Side-chain changes in an antibody Fv modelled against a cupin domain

The target was an (S)-ureidoglycine aminohydrolase cupin domain-containing protein from Gammaproteobacteria: MPVTIDKVVAFSHHPLAPTASEPPPERRFEGTPKQGTANYFTDSTRQLDAGFWESEPGKWHAVSERNEFCYILEGHVRIADEQGNSKDFRKGDAFMIPYGFKGTWQILEFTKKYYVIFVPESR

The starting binder was an antibody Fv: VH: QVQLVQSGAEVKKPGASVKVSCKASGYILNLYDIHWVRQAPGQGLEWMGEIYPKLGSTNYNEKFNTRVTMTRDTSTSTVYMELSSLRSEDTAVYYCVLHVSDIHMASGFYWGQGTTVTVSS VL: DIQLTQSPSFLSASVGDRVTITCSASTSILFLEWYQQKPGKAPKLLIYTVDFLASGVPSRFSGSGSGTEFTLTISSLQPEDFATYYCHQIHNRRLTFGQGTKLEIK

The two are predicted to dock like this:
Amino acid sequence: MPVTIDKVVAFSHHPLAPTASEPPPERRFEGTPKQGTANYFTDSTRQLDAGFWESEPGKWHAVSERNEFCYILEGHVRIADEQGNSKDFRKGDAFMIPYGFKGTWQILEFTKKYYVIFVPESR
Amino acid sequence: QVQLVQSGAEVKKPGASVKVSCKASGYILNLYDIHWVRQAPGQGLEWMGEIYPKLGSTNYNEKFNTRVTMTRDTSTSTVYMELSSLRSEDTAVYYCVLHVSDIHMASGFYWGQGTTVTVSS
Amino acid sequence: DIQLTQSPSFLSASVGDRVTITCSASTSILFLEWYQQKPGKAPKLLIYTVDFLASGVPSRFSGSGSGTEFTLTISSLQPEDFATYYCHQIHNRRLTFGQGTKLEIK
Repeated sequence: MPVTIDKVVAFSHHPLAPTASEPPPERRFEGTPKQGTANYFTDSTRQLDAGFWESEPGKWHAVSERNEFCYILEGHVRIADEQGNSKDFRKGDAFMIPYGFKGTWQILEFTKKYYVIFVPESR
Repeated sequence: QVQLVQSGAEVKKPGASVKVSCKASGYILNLYDIHWVRQAPGQGLEWMGEIYPKLGSTNYNEKFNTRVTMTRDTSTSTVYMELSSLRSEDTAVYYCVLHVSDIHMASGFYWGQGTTVTVSS
Repeated sequence: DIQLTQSPSFLSASVGDRVTITCSASTSILFLEWYQQKPGKAPKLLIYTVDFLASGVPSRFSGSGSGTEFTLTISSLQPEDFATYYCHQIHNRRLTFGQGTKLEIK
């Protein structure tokens, strides 16, 4: 059966209310940021998710268990590895966080982003 | 925090079936799946299968494939594991385990309190 | 398809001893958990993602390793550490556990 226009997902046309979350206390270095996730698409294999994410300022330990594309809609993100080397991302920046990355996420200003996450199925 | 509450202990005869429930409450998660793990007395931990509650899709350990059925009720945030054609070696504690794969967090694993199932003639 | 093999299966040690338990994976993995289980209780998470302590876990517990070889270390054994220990991983939505290591206190 062909996949028609009804299966095309436009995030802006039918906005989802974000599901609230925050980093666990044992992972937090700074703040208690309130975060939100609106997951607009999950493919039938459960390998790919796409959606919207937002966070208040804060800093926490993160382990990347998926390959993730991020596009920053507003705000300021600092990603650092375990050696303390970092990169900053702002509105209009795009980046990939590869599977296996361990480090920290720091949100320096209220941040909104789009994401696409892919979980490789190992054989 | 996420809490998993399982149904109470069961005593069954060989050949019967058992259906164990697992209700999730607390912190709401978008991306998670529920696994079932059992432990016979004095033995290790044995994975039985998983269900993805959002879609109802399942993945069973081949050892149990012909005897296990996992289902969910999304309105009550509850999953069920049913094991049929019970044998004495099915006597075990049955655990549900919630695996969190939410964004920007390492995988979280939350365990129910366990349900003792005793199969005896 | 991933197998986890723990060593040793049994260990007897005294309070204050340094204890090391190993977990070998049949193929290279990036992430591994350690659990402690006391009789009649569900497993309790000690270490996640190889080397990070879970909430409320004493600092005498530590994890290390990479590739196919991983260790759990208790730097100074305490009486409450009497338990069975399991390594664990998830891959392709399947949980795999080591066979367990029973730690007895002399």

Binder residues are marked HC (heavy chain) or LC (light chain), and unmarked residues belong to the target. Numbering is sequential along each chain. All structures and binding effects described here were predicted by computation, and none was measured in a laboratory.

The site combined strands and loops with a short helix bearing Glu26 and Arg27. In the starting model, CDR-H3 placed HC Ile103 and HC His104 against an aromatic patch around Trp53. CDR-H1 lay by Thr19, Ser21 and Asp49, CDR-H2 faced Arg46, and the light chain covered Val63, Tyr99 and Lys102. Each trial was made on the best design so far, called the baseline.

1. HC Ile28→Tyr left predicted binding unchanged. The CDR-H1 isoleucine had grazed Thr19 and Ala20, and the tyrosine brushed Ala20 and Ser21 just as lightly. The larger side chain apparently found no surface to settle on, and the starting design remained the baseline.

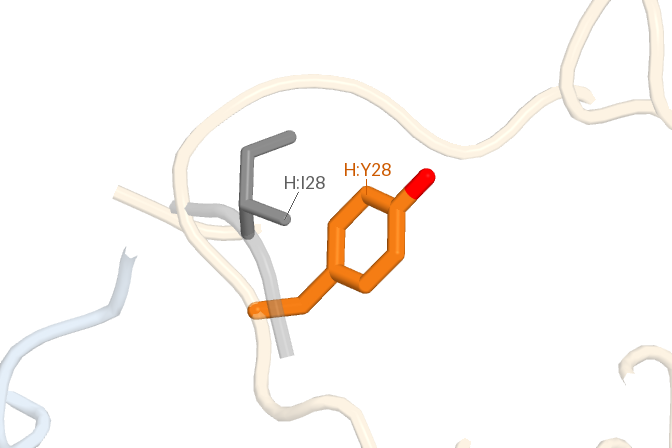
HC Ile28→Tyr, with the old binder overlaid on the new pose and no target residue near enough to draw; close-ups show old side chains in gray, new ones in orange and target residues in blue. Dashes in these pictures mark polar contacts in a single prediction; the discussion ignores those that don't recur across predictions.

2. With HC Asp102→Tyr, predicted binding was stronger. The CDR-H3 aspartate had made no stable contact, and the tyrosine only skimmed Arg27 and Arg66. Further along the loop, however, HC Met105 gained packing against Arg27 and a backbone hydrogen bond to Val63, while the HC Ser107 backbone bonded to Arg27. Replacing an unpaired charge may have helped the whole loop seat itself. This design became the baseline.

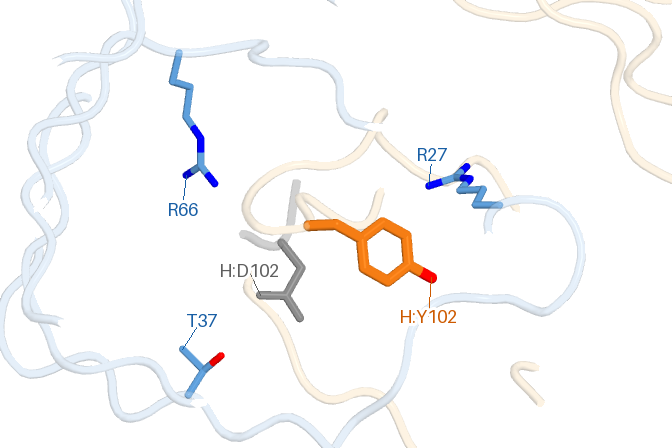
HC Asp102→Tyr, shown with Arg27, Thr37 and Arg66.

3. HC Asn30→Pro/HC Tyr52→His/HC Gly108→Ala was predicted to be beneficial. Where the asparagine had only grazed Thr37, the proline packed against Thr19, Thr37 and Asn39. HC His52 leaned on Arg46 as the tyrosine had, and HC Ala108 stayed at the fringe of Arg27. The proline made the clearest contact gain, but the effect could not be assigned to any one change. All three were carried forward.

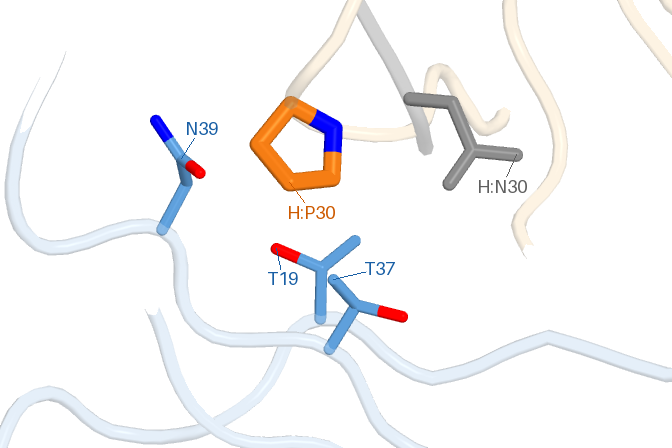
HC Asn30→Pro beside Thr19, Thr37 and Asn39.

4. HC Leu31→Trp made no difference to predicted binding. The leucine had rested on Asn39 and Asp49. The indole kept both contacts, reached Thr37 and Tyr115, and formed a hydrogen bond to Asp49. Burying more of this largely polar surface may have cost as much as it returned, and the leucine stayed.

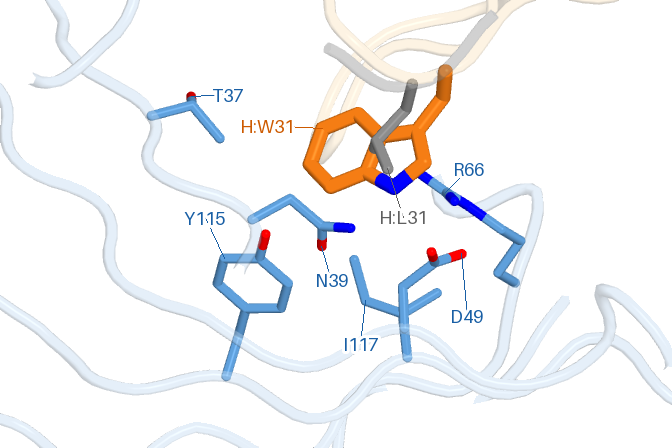
HC Leu31→Trp among Thr37, Asn39, Asp49 and Tyr115.

5. HC Leu31→Phe was likewise predicted to be neutral and was not kept. The phenyl ring covered the same four residues as the indole, without the hydrogen bond, while HC Tyr27 lost its bond to the Ala20 backbone. The position seemed to accept bulk without rewarding it.

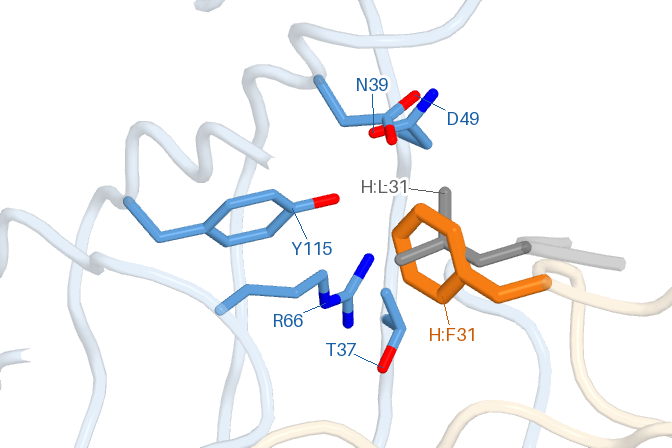
HC Leu31→Phe with Thr37, Asn39, Asp49 and Tyr115.

6. After LC Val50→Thr, predicted binding was unchanged. The CDR-L2 valine had been at the edge of Lys102, and the similarly shaped but polar threonine found no lasting partner. HC Tyr27 also lost contact with Ser21, and HC Met105 its bond to Val63, without evident cost. The baseline stood.

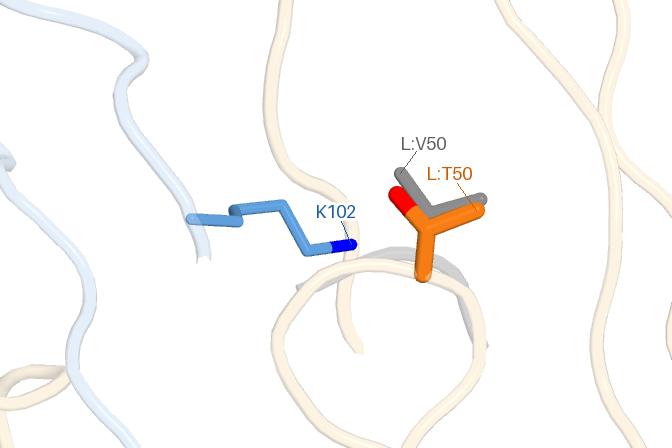
LC Val50→Thr near Lys102.

7. HC Leu31→Ile/LC Ser55→Pro/LC Asn92→Leu had no net effect on predicted binding. The isoleucine reproduced the leucine's packing on Asn39 and Asp49, and the proline sat on Glu26 like the serine. LC Leu92 gave up a hydrogen bond to the Ser122 backbone but added Gln47 and Val119 to the existing contact with Glu121. This may have been an even exchange of polar for nonpolar contact, and none of the changes was adopted.

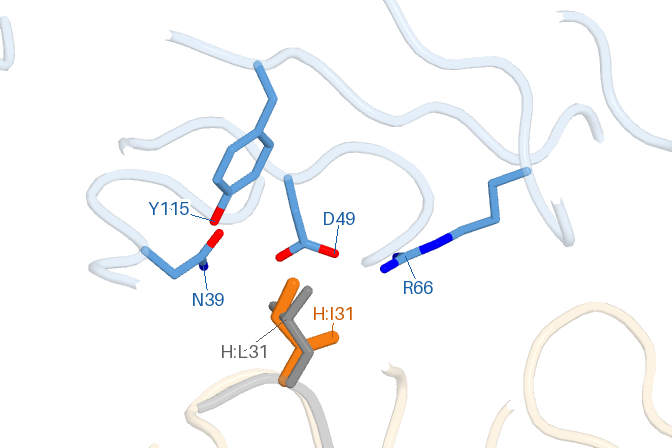
HC Leu31→Ile with Asn39, Asp49, Arg66 and Tyr115.

8. HC Leu29→Pro improved predicted binding. Both side chains packed against Ser21. LC Tyr48 gained packing on Arg27, but HC Tyr27 lost its contacts with Ala20 and Ser21, so the contacts offered no clear explanation. Proline restricts the backbone, and two in succession may have held CDR-H1 in a suitable shape. The change entered the baseline.

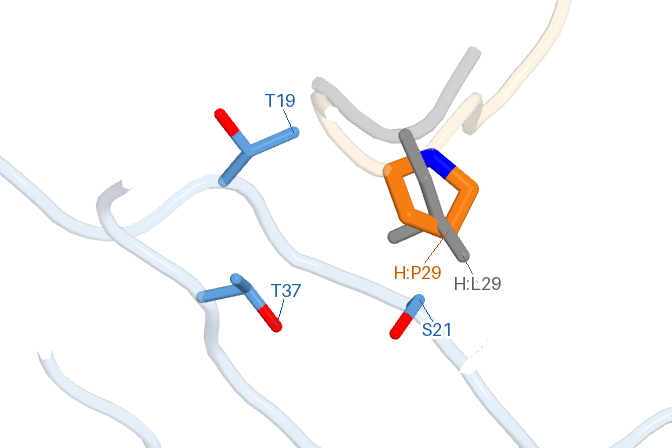
HC Leu29→Pro beside Thr19, Ser21 and Thr37.

9. LC His91→Tyr was predicted to be neutral. The CDR-L3 histidine had lain loosely along Glu121, Ser122 and Arg123, whereas the tyrosine packed on Val119 and Arg123 and bonded to the Pro120 backbone. These residues form the end of the target chain, whose likely mobility could make such contacts worth little. The histidine was retained.

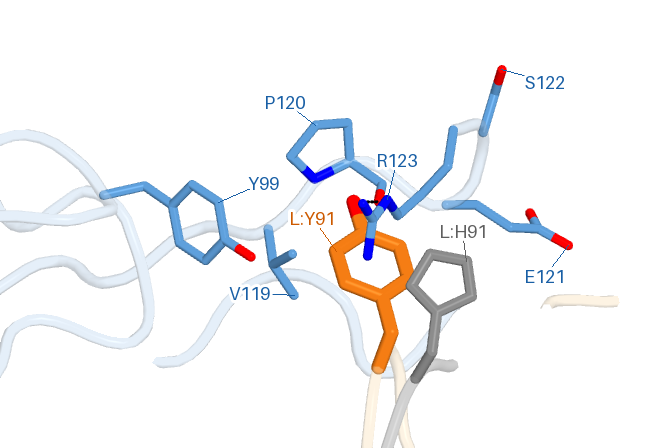
LC His91→Tyr along the target segment from Val119 to Arg123.

10. Predicted binding was also unaffected by LC Val50→Ala. Neither side chain held a stable contact in this comparison, although LC Phe31 slipped off Lys102. Together with the threonine result, this suggested that the position contributed little to recognition. The baseline kept its valine.

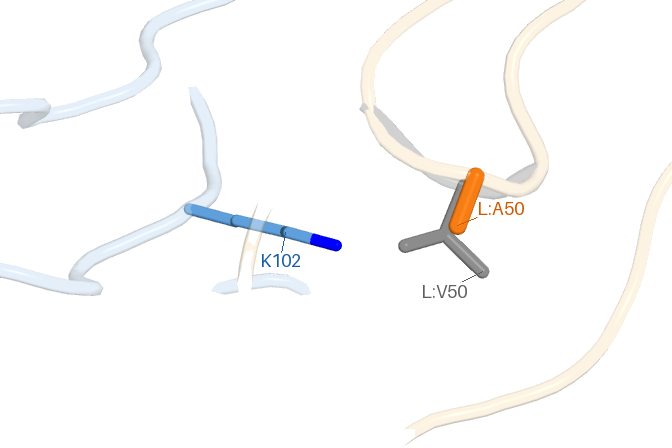
LC Val50→Ala near Lys102.

11. With HC Glu50→Met, predicted binding was weaker. The CDR-H2 glutamate had formed a salt bridge with Arg46, while the methionine, similar in length but uncharged, made no sustained contact. New packing by HC Leu55 on Arg46 did not make up the difference. The arginine appeared to need a countercharge here, and the change was discarded.

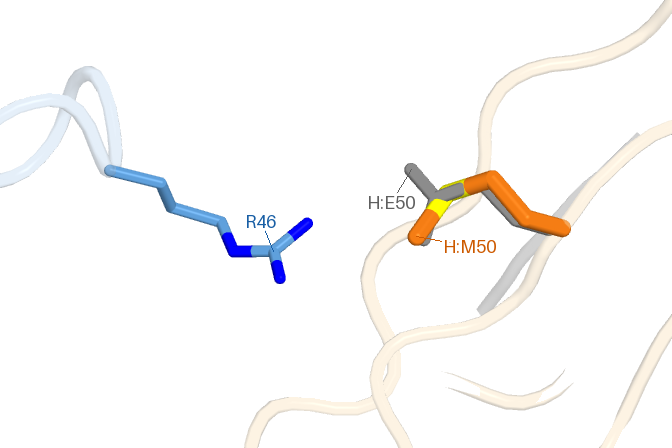
HC Glu50→Met facing Arg46.

12. HC Asp33→Thr/HC Tyr102→Phe/LC Asn92→Arg left predicted binding about where it had been. The threonine lost the aspartate's salt bridge with Arg46. The phenylalanine packed on Pro24, as the tyrosine did in this baseline, suggesting that the hydroxyl was dispensable. LC Arg92 added a hydrogen bond to the Glu121 backbone and packing on Ser122. Gains and losses may have cancelled, and the set was not carried forward.

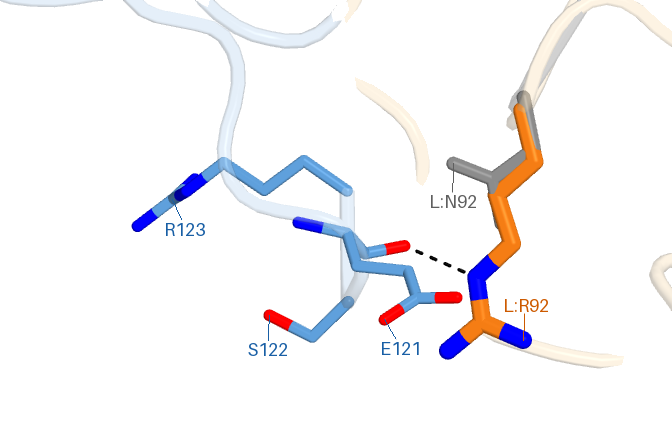
LC Asn92→Arg with Glu121, Ser122 and Arg123.

13. Predicted binding became stronger with HC Ile28→Phe. The isoleucine had grazed Thr19, and the ring extended this light contact to Ala20 and Ser21. Next to it in the loop, HC Pro30 gained packing on Thr19 and lost it on Asn39. These small shifts did not readily explain the result. Tyrosine had been neutral here, but before the two prolines were present, so either the loop context or the missing hydroxyl could have mattered. This design became the baseline.

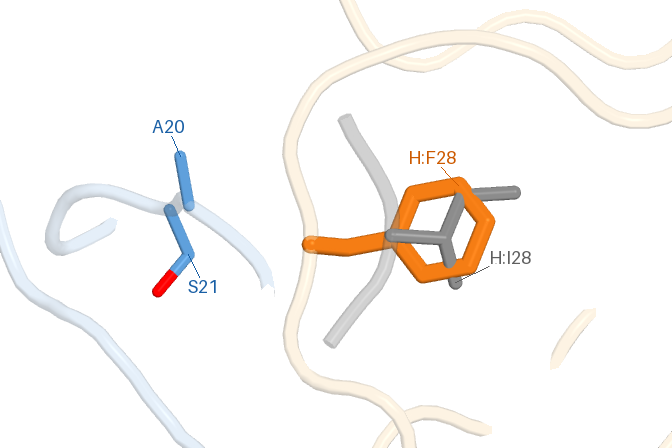
HC Ile28→Phe next to Ala20 and Ser21.

14. HC Pro30→Gln was predicted to be deleterious. The proline had packed on both Thr19 and Thr37, and the glutamine kept only Thr19. This single change supported a role for the proline, probably through its compact fit against the threonines, its restraint of the backbone, or both. The proline stayed.

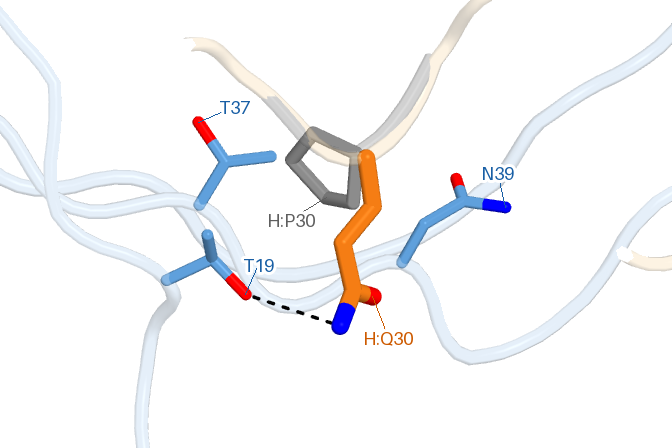
HC Pro30→Gln with Thr19, Thr37 and Asn39.

15. HC Ser101→Gln neither improved nor reduced predicted binding. The CDR-H3 serine had scarcely reached Arg66, whereas the longer glutamine packed against it and formed a hydrogen bond. Elsewhere, the bonds from HC Ser57 to Arg46 and from LC Tyr48 to His61 disappeared, possibly offsetting the gain. The baseline was unchanged.

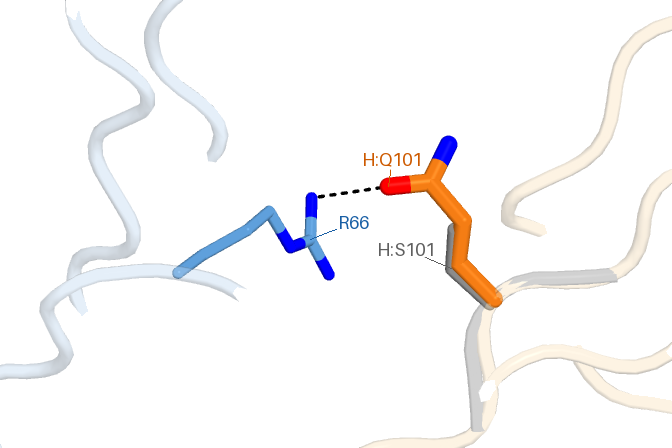
HC Ser101→Gln beside Arg66.

16. HC Asp33→Trp/HC Tyr110→Val/LC His91→Thr reduced predicted binding. The tryptophan replaced a salt bridge to Arg46 with a glancing contact, the valine lost the tyrosine's slight touch on Pro24, and the threonine stayed marginal to Ser122. HC His104 also ceased to pack on Lys113. The same salt bridge had been lost without net harm in trial 12, so the indole's bulk or the accompanying changes may have contributed. The set was dropped.

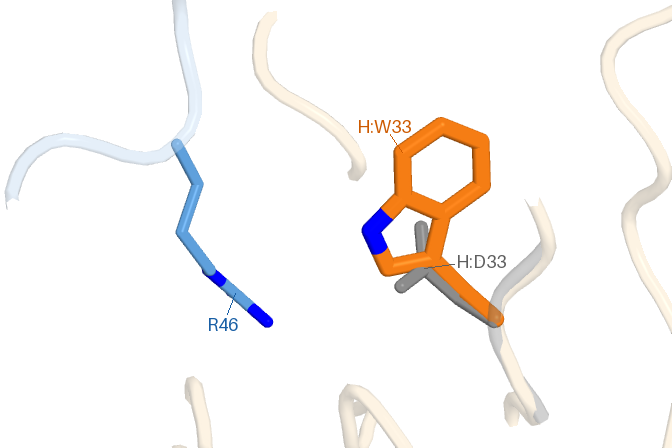
HC Asp33→Trp facing Arg46.

The best design came from trial 13 and carried HC Ile28→Phe/HC Leu29→Pro/HC Asn30→Pro/HC Tyr52→His/HC Asp102→Tyr/HC Gly108→Ala, with the light chain unaltered. Its predicted binding was far stronger than that of the starting design, and its interface was modelled with confidence.

Its sequence was: VH: QVQLVQSGAEVKKPGASVKVSCKASGYFPPLYDIHWVRQAPGQGLEWMGEIHPKLGSTNYNEKFNTRVTMTRDTSTSTVYMELSSLRSEDTAVYYCVLHVSYIHMASAFYWGQGTTVTVSS VL: DIQLTQSPSFLSASVGDRVTITCSASTSILFLEWYQQKPGKAPKLLIYTVDFLASGVPSRFSGSGSGTEFTLTISSLQPEDFATYYCHQIHNRRLTFGQGTKLEIK

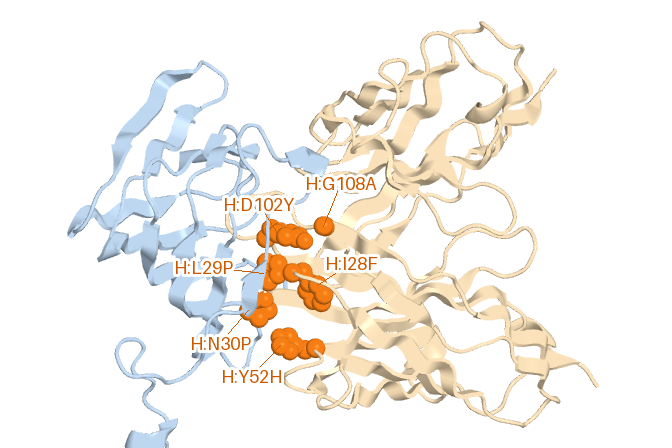
The final complex, with the target in pale blue, the binder in pale orange and the side chains that differ from the start as orange spheres.

At the centre of the site, the predictions favored designs with hydrophobic HC Ile103 against Trp53, Tyr115 and Ile117, and with HC His104 packing on Trp53 and Trp105 while bonding to Glu68 and Lys113. HC Met105 lay on Pro23, Arg27 and Trp60, HC Ser107 bonded to Glu65, and aromatic LC Phe31, LC Tyr48 and LC Phe52 covered the surface around His61, Val63 and Tyr99. These positions were never varied, so their importance was inferred from contacts alone.

Among the tested positions, the predictions favored an aromatic ring over aspartate at HC 102, near Pro24, and Phe-Pro-Pro at HC 28–30, along the Thr19–Ser21 strand. They also favored an acidic partner for Arg46 at HC 50 and, less certainly, at HC 33. The changes to avoid were removing the charge at HC 50, replacing HC Pro30 with flexible glutamine, and the combination that put tryptophan at HC 33. Extra bulk at HC 31, substitutions at LC 50, and added contacts with Arg66 or the target's tail brought no predicted advantage.